Q: A lone tryptophan, with aspartates close beside it, marks the binding site on this target, a sulfurtransferase TusA family protein from Thermoproteaceae.

The target sequence is: MRIVARYSFSRDDSCHKMGLRHPAYILMEHLQRLAPGEAVEAATDDADWALTIETIAKAAGFKVEKRAEGPVAVLLIQKIL

The starting binder is an antibody Fv, numbered sequentially along each chain: VH: QVQLQESGPGLVKPSETLSLTCTVSGFSVSIGDKHWVRQAPGKGLEWLGVIGSNGRTYYNTPFTSRLTISVDTSKNQFSLKLSSVTAADTAVYYCARSLRGGIEHWGQGTLVTVSS VL: EIVLTQSPDFQSVTPKEKVTITCRASQSILYFLHWYQQKPDQSPKLLIKHAFIRLSGIPSRFSGSGSGTDFTLTINSLEAEDAATYYCQQSALLPWTFGQGTKLEIK

In silico complex, binder last:
């Protein structure tokens, strides 16, 4: 397994910026480009986004492992095949 | 409880500036993306523009020369100004907030009529 | 600009039947599509976010599916209270856009 990107954001980063997208949108777009054996890691204290990312990734066929680091949820999202 | 409430004149004369204020409670106006959406009578929803938590704005293409969205953090408000209005700008105007993708919180809407 | 085209524009439906509303995007928006219900003289209400994630308090008869360019809202056993206009909306690119709406009426 090779982690090819890491995204982190807080509950206060939950807005669209002009010309830039919320890190969660960028992360979800990145998942579409993963090769088998590659993974993306996401870290956030936003429980709603953490649940949303996990739910979408699983529905799209990715393996998701979740751990807590204090108030921060850490998601490891892997393309298996 | 998150609440948004539009206020402003319900009647505006053609060529004048439509000015609305959204008063928010239950959250700081600086948090999330603040939107204006309108709906002409009997018609669909039209997205006008947004001001993000960093103060940057984006206006829908037809409105880029006429629309201003701003935030007043001291009053916990954000506002809309639409200049040079015509009868085509008659609509219910909604203020709204998005946080996590969809537009989760909406004001109740205020009808603005543009008429001589 | 991303155009969202809904189908049908309106539909008259018998209670307890399954209702399907479609939304087609002019280019891929991945999963960044949301569904709203609007009853007469009310603000829109977010039902489904990100194509298929139902918001808390929304009845389980509502479901969403699709990705890319083709999306579906399903009401699985229509209730009288579901008579409303339904809109899809994309958040993939600015400017954000709505579909033209689908009005559901009860027979």
């Amino acid at each position: 397994m090779r982690i090819v990107a890491r995204y982190s954001f807080s509950r206060d980063d939950s807005c669209h910026k002009m010309g830039l997208r919320h890190p969660a949108y960028i992360l979800m777009e990145h998942l579409q480009r993963l090769a088998p054996g590659e993974a993306v890691e996401a870290a956030t204290d936003d429980a709603d986004w953490a649940l949303t990312i996990e739910t979408i990734a699983k529905a799209a066929g990715f393996k998701v492992e979740k751990r807590a680091e204090g108030p921060v949820a850490v998601l490891l999202i892997q393309k298996i095949l | 409880q998150v609440q948004l409430q539009e206020s402003g004149p319900g009647l505006v004369k053609p060529s004048e500036t439509l000015s609305l204020t959204c008063t928010v409670s239950g959250f700081s106006v600086s948090i999330g993306d603040k939107h204006w959406v309108r709906q002409a009578p009997g018609k669909g929803l039209e997205w006008l523009g947004v001001i993000g938590s960093n103060g940057r704005t984006y206006y829908n293409t037809p409105f880029t020369s006429r629309l201003t969205i701003s935030v007043d953090t001291s009053k916990n408000q954000f506002s809309l100004k639409l200049s040079s209005v015509t009868a085509a700008d008659t609509a219910v105007y909604y203020c709204a907030r998005s946080l996590r993708g969809g537009i989760e919180h909406w004001g109740q809407g205020t009808l603005v009529t543009v008429s001589s | 600009e991303i155009v969202l085209t809904q189908s049908p524009d309106f539909q008259s439906v018998t209670p307890k039947e399954k209702v399907t509303i479609t939304c087609r995007a002019s280019q891929s928006i991945l999963y960044f599509l949301h569904w709203y219900q609007q009853k007469p003289d009310q603000s829109p209400k977010l039902l489904i976010k990100h194509a298929f994630i139902r918001l808390s308090g929304i009845p389980s008869r509502f479901s969403g599916s699709g990705s890319g360019t083709d999306f579906t809202l399903t009401i699985n056993s229509l209730e009288a209270e579901d008579a409303a206009t339904y809109y899809c909306q994309q958040s993939a690119l600015l400017p954000w856009t709505f579909g033209q709406g689908t009005k559901l009426e009860i027979k």

How do the two meet?

A: Every structure and outcome here is a computed prediction, untested by experiment. Heavy-chain Arg100 lies against that tryptophan, target Trp49, and the nearby Asp46 and Asp48, forming a salt bridge with Asp46. Light-chain CDR-L1 and CDR-L2 cover a helical surface that includes target Tyr25, Met28 and Ile56. This design begins as the current lead.

Q: If the binder carried heavy-chain D33A/L99N and light-chain Y31R, would its binding get stronger?

A: No, it is predicted to weaken sharply. In the lead, light-chain Tyr31 rests on target Ile56, while heavy-chain Asp33 grazes target Cys15 and His16 and heavy-chain Leu99 grazes target Trp49. Arginine may be a poor partner for a nonpolar isoleucine, but the mutant has no reliable pose, and any of the edits could be responsible.

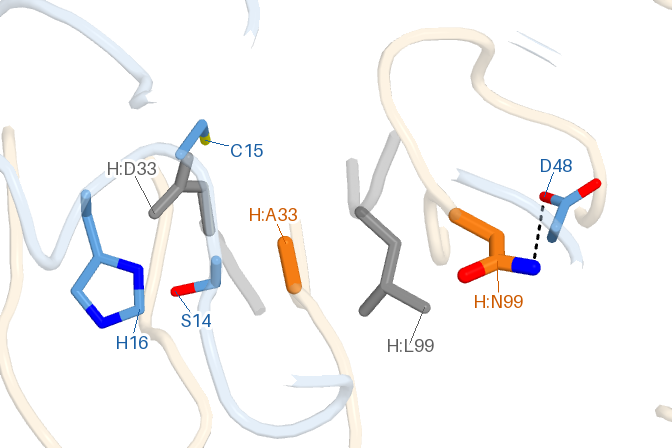
Heavy-chain D33A/L99N near target Ser14, Cys15, His16 and Asp48, with old side chains gray, new ones orange and target residues blue. The close-ups each come from a single predicted structure, whose polar contacts are dashed; the discussion ignores those that don't recur across predictions.

Q: How's binding affected by heavy-chain N54D with light-chain L30H?

A: Negatively, in the prediction. Light-chain Leu30 originally leans on target Glu29, and heavy-chain Asn54 just reaches target Lys17. An aspartate near a lysine sounds attractive, but the mutant cannot be placed with confidence, so the contacts leave this loss unexplained.

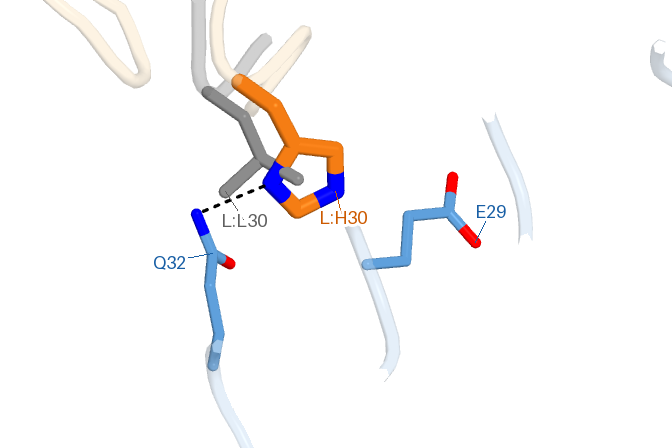
Light-chain L30H beside target Glu29 and Gln32.

Q: Does light-chain Y31T/S91R weaken or strengthen the association?

A: It weakens the modelled association. Threonine is much shorter than light-chain Tyr31 and may fail to cover target Ile56. Light-chain Ser91 has no consistent target contact, and arginine adds bulk and charge there. Where either new side chain settles is uncertain.

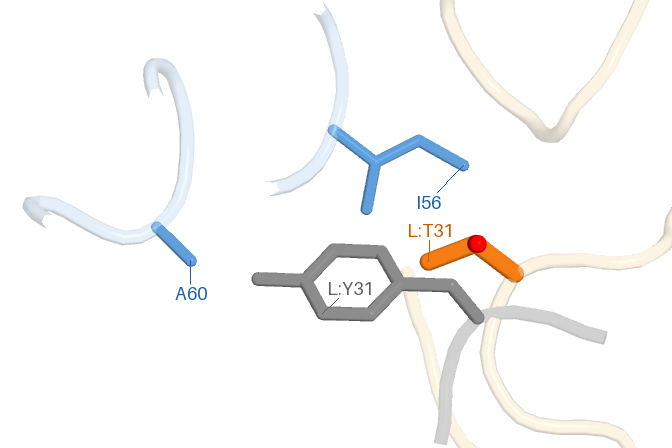
Light-chain Y31T beside target Ile56 and Ala60.

Q: Is heavy-chain S53F with light-chain F32Y/A92Y an improvement or a regression over the current lead?

A: A large predicted regression. In the lead, light-chain Phe32 sits against target Tyr25 and Met28, light-chain Ala92 makes a backbone hydrogen bond to target Arg21, and heavy-chain Ser53 has no lasting contact. Every edit enlarges a side chain, so crowding is plausible, though there is no dependable pose to confirm it.

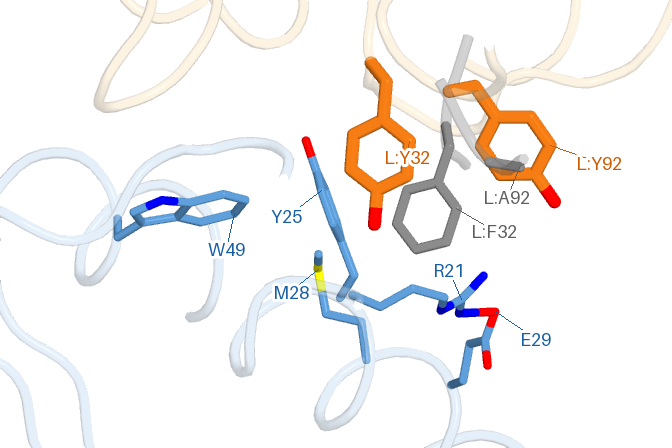
Light-chain F32Y/A92Y among target Arg21, Tyr25, Met28, Glu29 and Trp49.

Q: Where does heavy-chain V50Y/R100F with light-chain F52M belong: stronger binder, weaker binder or no change?

A: Weaker binder, as computed. Phenylalanine cannot reproduce the salt bridge from heavy-chain Arg100 to target Asp46, which may be part of the cost. Light-chain Phe52 also gives up the ring that lies on target Ile56 and Ala59, while heavy-chain Val50 has no regular contact to lose. The mutant's placement is unresolved.

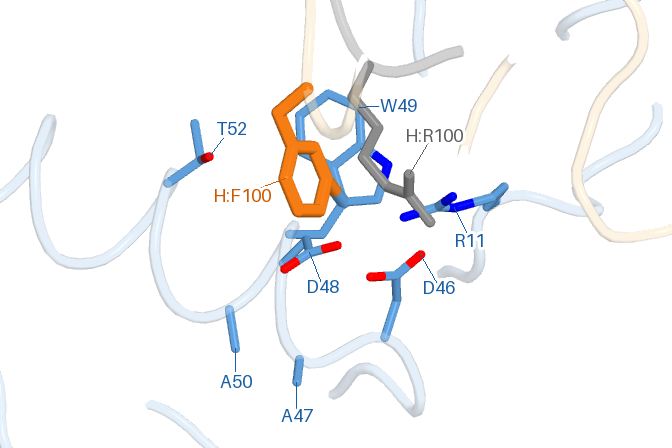
Heavy-chain R100F near target Asp46, Asp48 and Trp49.

Q: Would heavy-chain D33V/L99N with light-chain L30R make binding stronger?

A: No, it is expected to become much weaker. The heavy-chain edits alter faint contacts with target Cys15, His16 and Trp49. Light-chain Arg30 could in principle pair with target Glu29, but no trustworthy pose shows that. Both mutants containing heavy-chain L99N fare very badly, yet both also replace heavy-chain Asp33, so the effects cannot be separated.

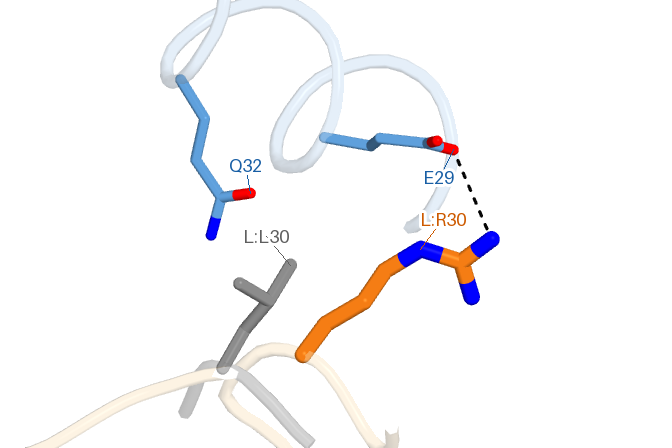
Light-chain L30R beside target Glu29 and Gln32.

Q: How does binding respond to heavy-chain D33T/R100L with light-chain L94F?

A: Negatively, by prediction. Leucine might still cover target Trp49, but it lacks the charge that heavy-chain Arg100 offers target Asp46. In the lead, heavy-chain Asp33 touches the target only lightly and light-chain Leu94 has no stable contact. That makes the lost charge a reasonable suspect, although the new contacts are unknown.

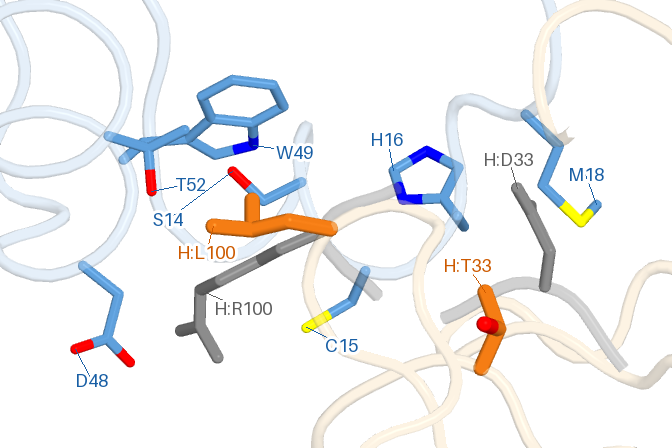
Heavy-chain D33T/R100L near target Cys15, His16, Asp48 and Trp49.

Q: Does heavy-chain I31K with light-chain Y31I/L93W weaken or strengthen the association?

A: It is predicted to weaken it. Light-chain Tyr31 again loses the ring that meets target Ile56. Light-chain Leu93 only brushes target Arg21 in the lead, and heavy-chain Ile31 has no steady partner. With no clear pose, this merely hints that a smaller nonpolar side chain cannot stand in for the tyrosine.

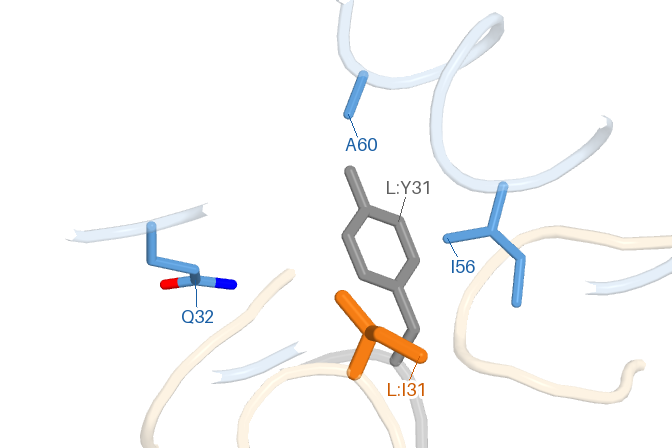
Light-chain Y31I near target Gln32, Ile56 and Ala60.

Q: Which bin takes heavy-chain I31S/R56G with light-chain L30H: stronger, weaker or unchanged?

A: Weaker, as modelled. Neither heavy-chain position consistently touches the target in the lead, so suspicion falls on replacing light-chain Leu30 against target Glu29. That edit is not isolated, however, and the mutant finds no convincing pose.

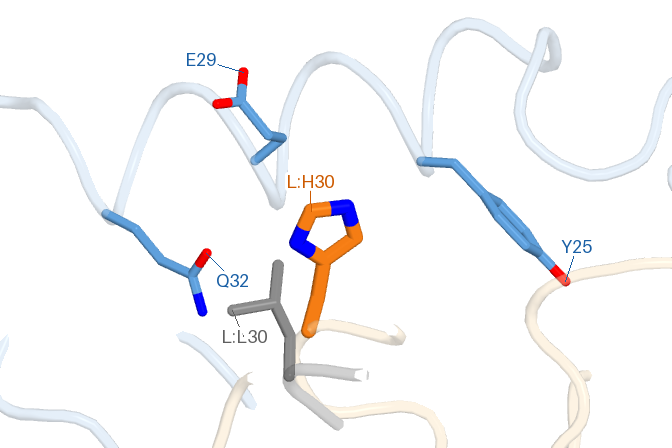
Light-chain L30H near target Tyr25, Glu29 and Gln32.

Q: And how would you sort heavy-chain I31S/N54D with light-chain F52L?

A: As a stronger predicted binder, so it becomes the current lead and all three edits carry forward. Light-chain Leu52 keeps the phenylalanine's contact with target Ile56 but no longer lies on Ala59. Heavy-chain Asp54 skims target Met18 as well as Lys17, and heavy-chain Ser31 still lacks a steady contact. Elsewhere, heavy-chain Asp33 gains a hydrogen bond to target Ser14, which may help. Both heavy-chain edits also appear in earlier losing mutants, so a combination's result need not apply to each member.

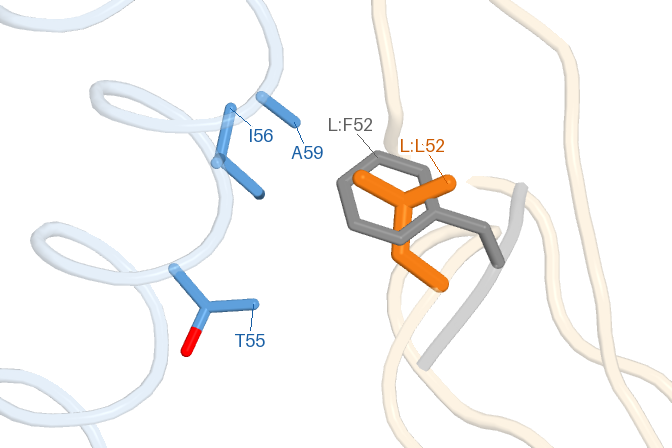
Light-chain F52L beside target Thr55, Ile56 and Ala59.

Q: If this lead carried heavy-chain R56G/G101Y and light-chain F32H, would binding get stronger?

A: No, predicted binding falls steeply. Heavy-chain Arg56 now rests on target Met18, and glycine removes that side chain. Heavy-chain Gly101 lies close to target Cys15 and Tyr25, where tyrosine may not fit. Histidine is more polar than light-chain Phe32 and may suit target Tyr25 and Met28 less well. These remain inferences, since the mutant's pose is uncertain.

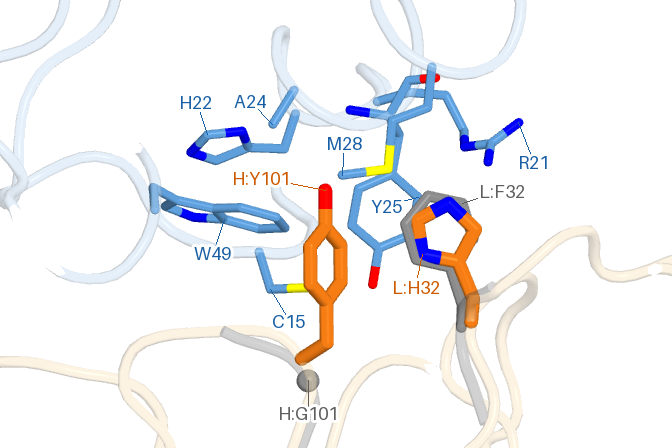
Light-chain F32H and heavy-chain G101Y laid onto the lead's pose, near target Cys15, Tyr25 and Met28.

Q: How's binding affected by heavy-chain G101V with light-chain I53T/W96M?

A: Very negatively, as computed. In the lead, light-chain Ile53 covers target Thr52 and Thr55, and light-chain Trp96 just reaches target Cys15. Both replacements shrink the nonpolar surface. No firm pose emerges, but another large loss involving heavy-chain Gly101 suggests that its loop may need glycine's small size or flexibility.

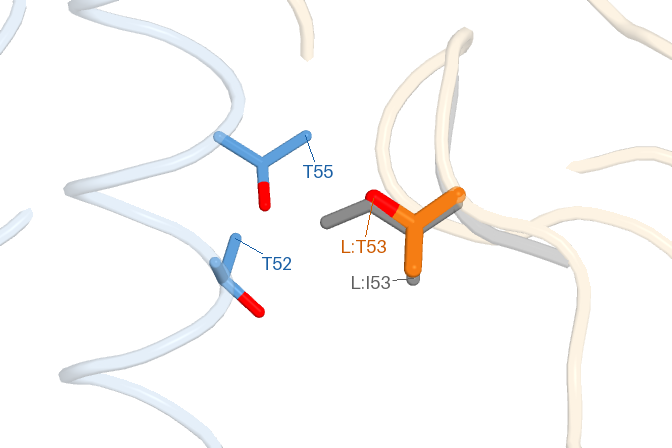
Light-chain I53T laid onto the lead's pose, beside target Thr52 and Thr55.

Q: Does heavy-chain L99F with light-chain A92G/W96L weaken or strengthen the association?

A: Neither: predicted binding is about the same, and the lead stays. Heavy-chain Phe99 settles against target Arg11, whereas the leucine grazes Cys15. Light-chain Gly92 makes a backbone hydrogen bond to target Arg21, replacing alanine's faint contacts with Arg21 and Tyr25. Light-chain position 96 trades a slight touch on target Cys15 for one on His16. The new contacts bring no evident net benefit.

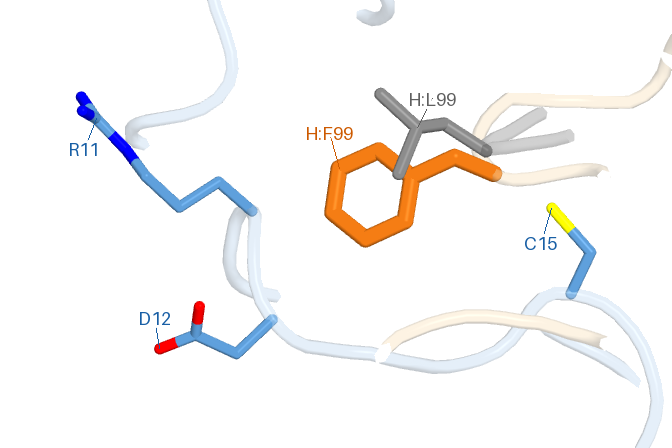
Heavy-chain L99F near target Arg11, Asp12 and Cys15.

Q: Is heavy-chain R56N with light-chain S91F an improvement or a regression?

A: A large predicted improvement, and both edits join the current lead. Light-chain Ser91 hydrogen-bonds to target Tyr25, whereas the phenylalanine lies against target His22. Heavy-chain position 56 exchanges packing on target Met18 for a backbone hydrogen bond to His16.

The binder also shifts. Heavy-chain Asp33 now presses on target Ser14, heavy-chain Ser53 hydrogen-bonds to the backbone of target Asp12, and heavy-chain Tyr58 meets target Leu20, while light-chain His50 leaves target Trp49. A closer fit along the target's loop probably explains the gain, though neither edit can claim it alone.

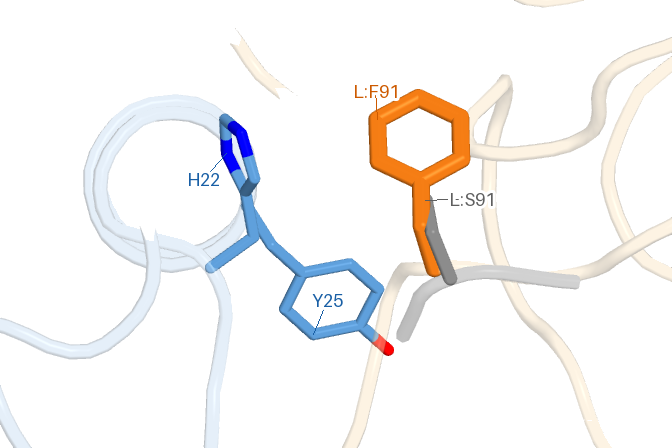
Light-chain S91F beside target His22 and Tyr25.

Q: Is heavy-chain Y58R with light-chain I29A a stronger binder, a weaker binder or no change?

A: A far weaker binder, by prediction. Heavy-chain Tyr58 covers target Leu20, but arginine only skims Gly19 and Leu20, suggesting that this nonpolar spot prefers a ring. Light-chain position 29 loses its slight contact with target Tyr25. The hydrogen bonds from heavy-chain Ser53 and Asn56 to target Asp12 and His16 also disappear, as does the contact between light-chain Tyr31 and target Met28.

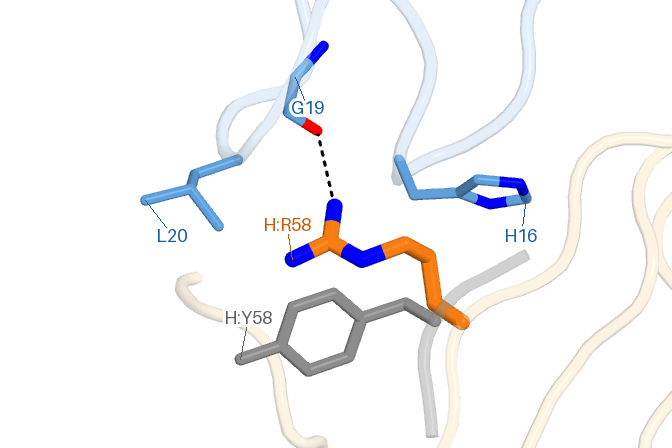
Heavy-chain Y58R near target His16, Gly19 and Leu20.

Q: With light-chain L30H/F91S/L93F, would binding get stronger?

A: No, it is predicted to weaken greatly. Light-chain position 30 moves from target Tyr25 and Met28 to Glu29 and Gln32, hydrogen-bonding to the latter. Light-chain Ser91 swaps the ring's contact with target His22 for hydrogen bonds to His16 and Tyr25, and light-chain Phe93 loses the leucine's hold on target Leu20 and Arg21.

The pose shifts, returning light-chain His50 to target Trp49 but breaking heavy-chain contacts with target Ser14, His16 and Leu20. The new hydrogen bonds apparently cannot make up for the looser fit on that loop.

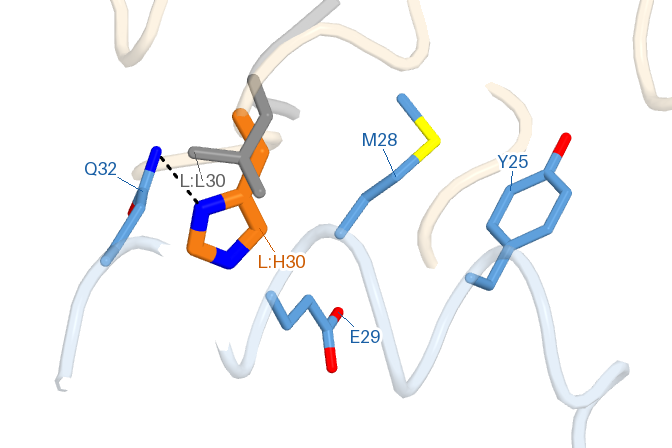
Light-chain L30H among target Tyr25, Met28, Glu29 and Gln32.

Q: How's binding affected by heavy-chain R100S with light-chain L30F?

A: Negatively, and by a wide predicted margin. Heavy-chain Ser100 still touches target Trp49 and hydrogen-bonds to it, but the arginine's salt bridges to target Asp46 and Asp48 are gone, along with its backbone hydrogen bond to His22. Light-chain Phe30 lies on target Gln32, Ile56 and Ala60 instead of Tyr25 and Met28. The binder shifts and loses heavy-chain contacts with target Asp12, His16 and Leu20. Lost charge and added bulk could both contribute.

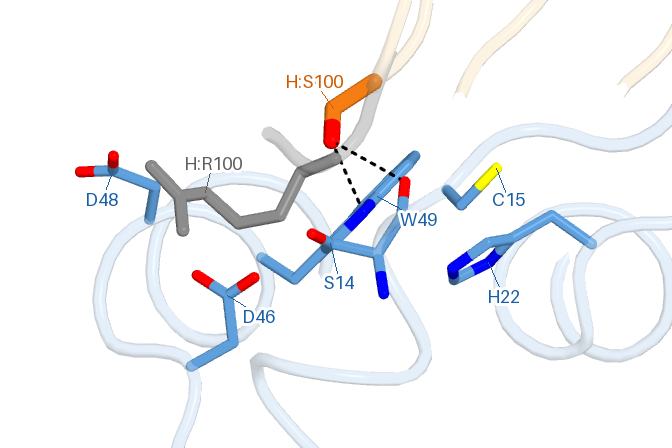
Heavy-chain R100S near target His22, Asp46, Asp48 and Trp49.

Q: Which design is best overall?

A: The one carrying heavy-chain I31S/N54D/R56N and light-chain F52L/S91F. It is predicted to bind far better than the start, with moderate confidence in its interface.

Its sequence is: VH: QVQLQESGPGLVKPSETLSLTCTVSGFSVSSGDKHWVRQAPGKGLEWLGVIGSDGNTYYNTPFTSRLTISVDTSKNQFSLKLSSVTAADTAVYYCARSLRGGIEHWGQGTLVTVSS VL: EIVLTQSPDFQSVTPKEKVTITCRASQSILYFLHWYQQKPDQSPKLLIKHALIRLSGIPSRFSGSGSGTDFTLTINSLEAEDAATYYCQQFALLPWTFGQGTKLEIK

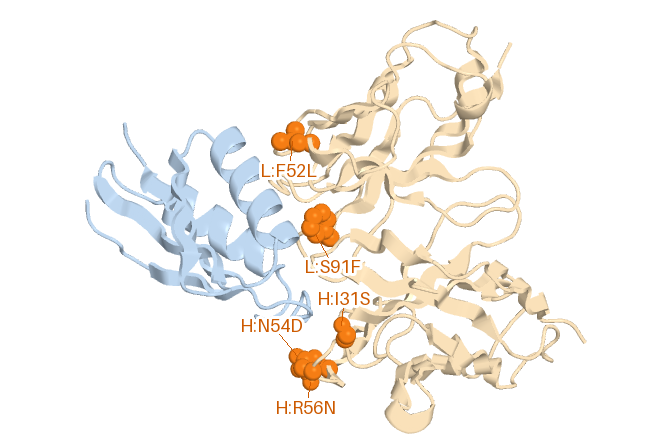
The whole final complex, with the target pale blue, the binder pale orange and side chains that differ from the start as orange spheres.

Q: What does this target want from a binder?

A: The predictions favor a long, positive side chain at heavy-chain position 100, where arginine pairs with target Asp46 and Asp48 and lies on Trp49. For the helical surface around target Tyr25, Met28, Thr52 and Ile56, they favor nonpolar and aromatic residues: light-chain Leu30, Tyr31, Phe32, His50 and Ile53.

Along the target's loop, they favor small polar residues, heavy-chain Ser31, Asp33, Ser53 and Asn56, hydrogen-bonding to the stretch from target Asp12 to His16. Farther along, rings and leucines take over, with heavy-chain Tyr58 and light-chain Leu93 and Leu94 around target Leu20, and light-chain Phe91 on target His22.

They disfavor mutants that remove the charge of heavy-chain Arg100, enlarge heavy-chain Gly101, put arginine in place of heavy-chain Tyr58, or replace light-chain Leu30, Tyr31 or Phe32. Because every mutant combines edits, each preference at a single position remains an inference.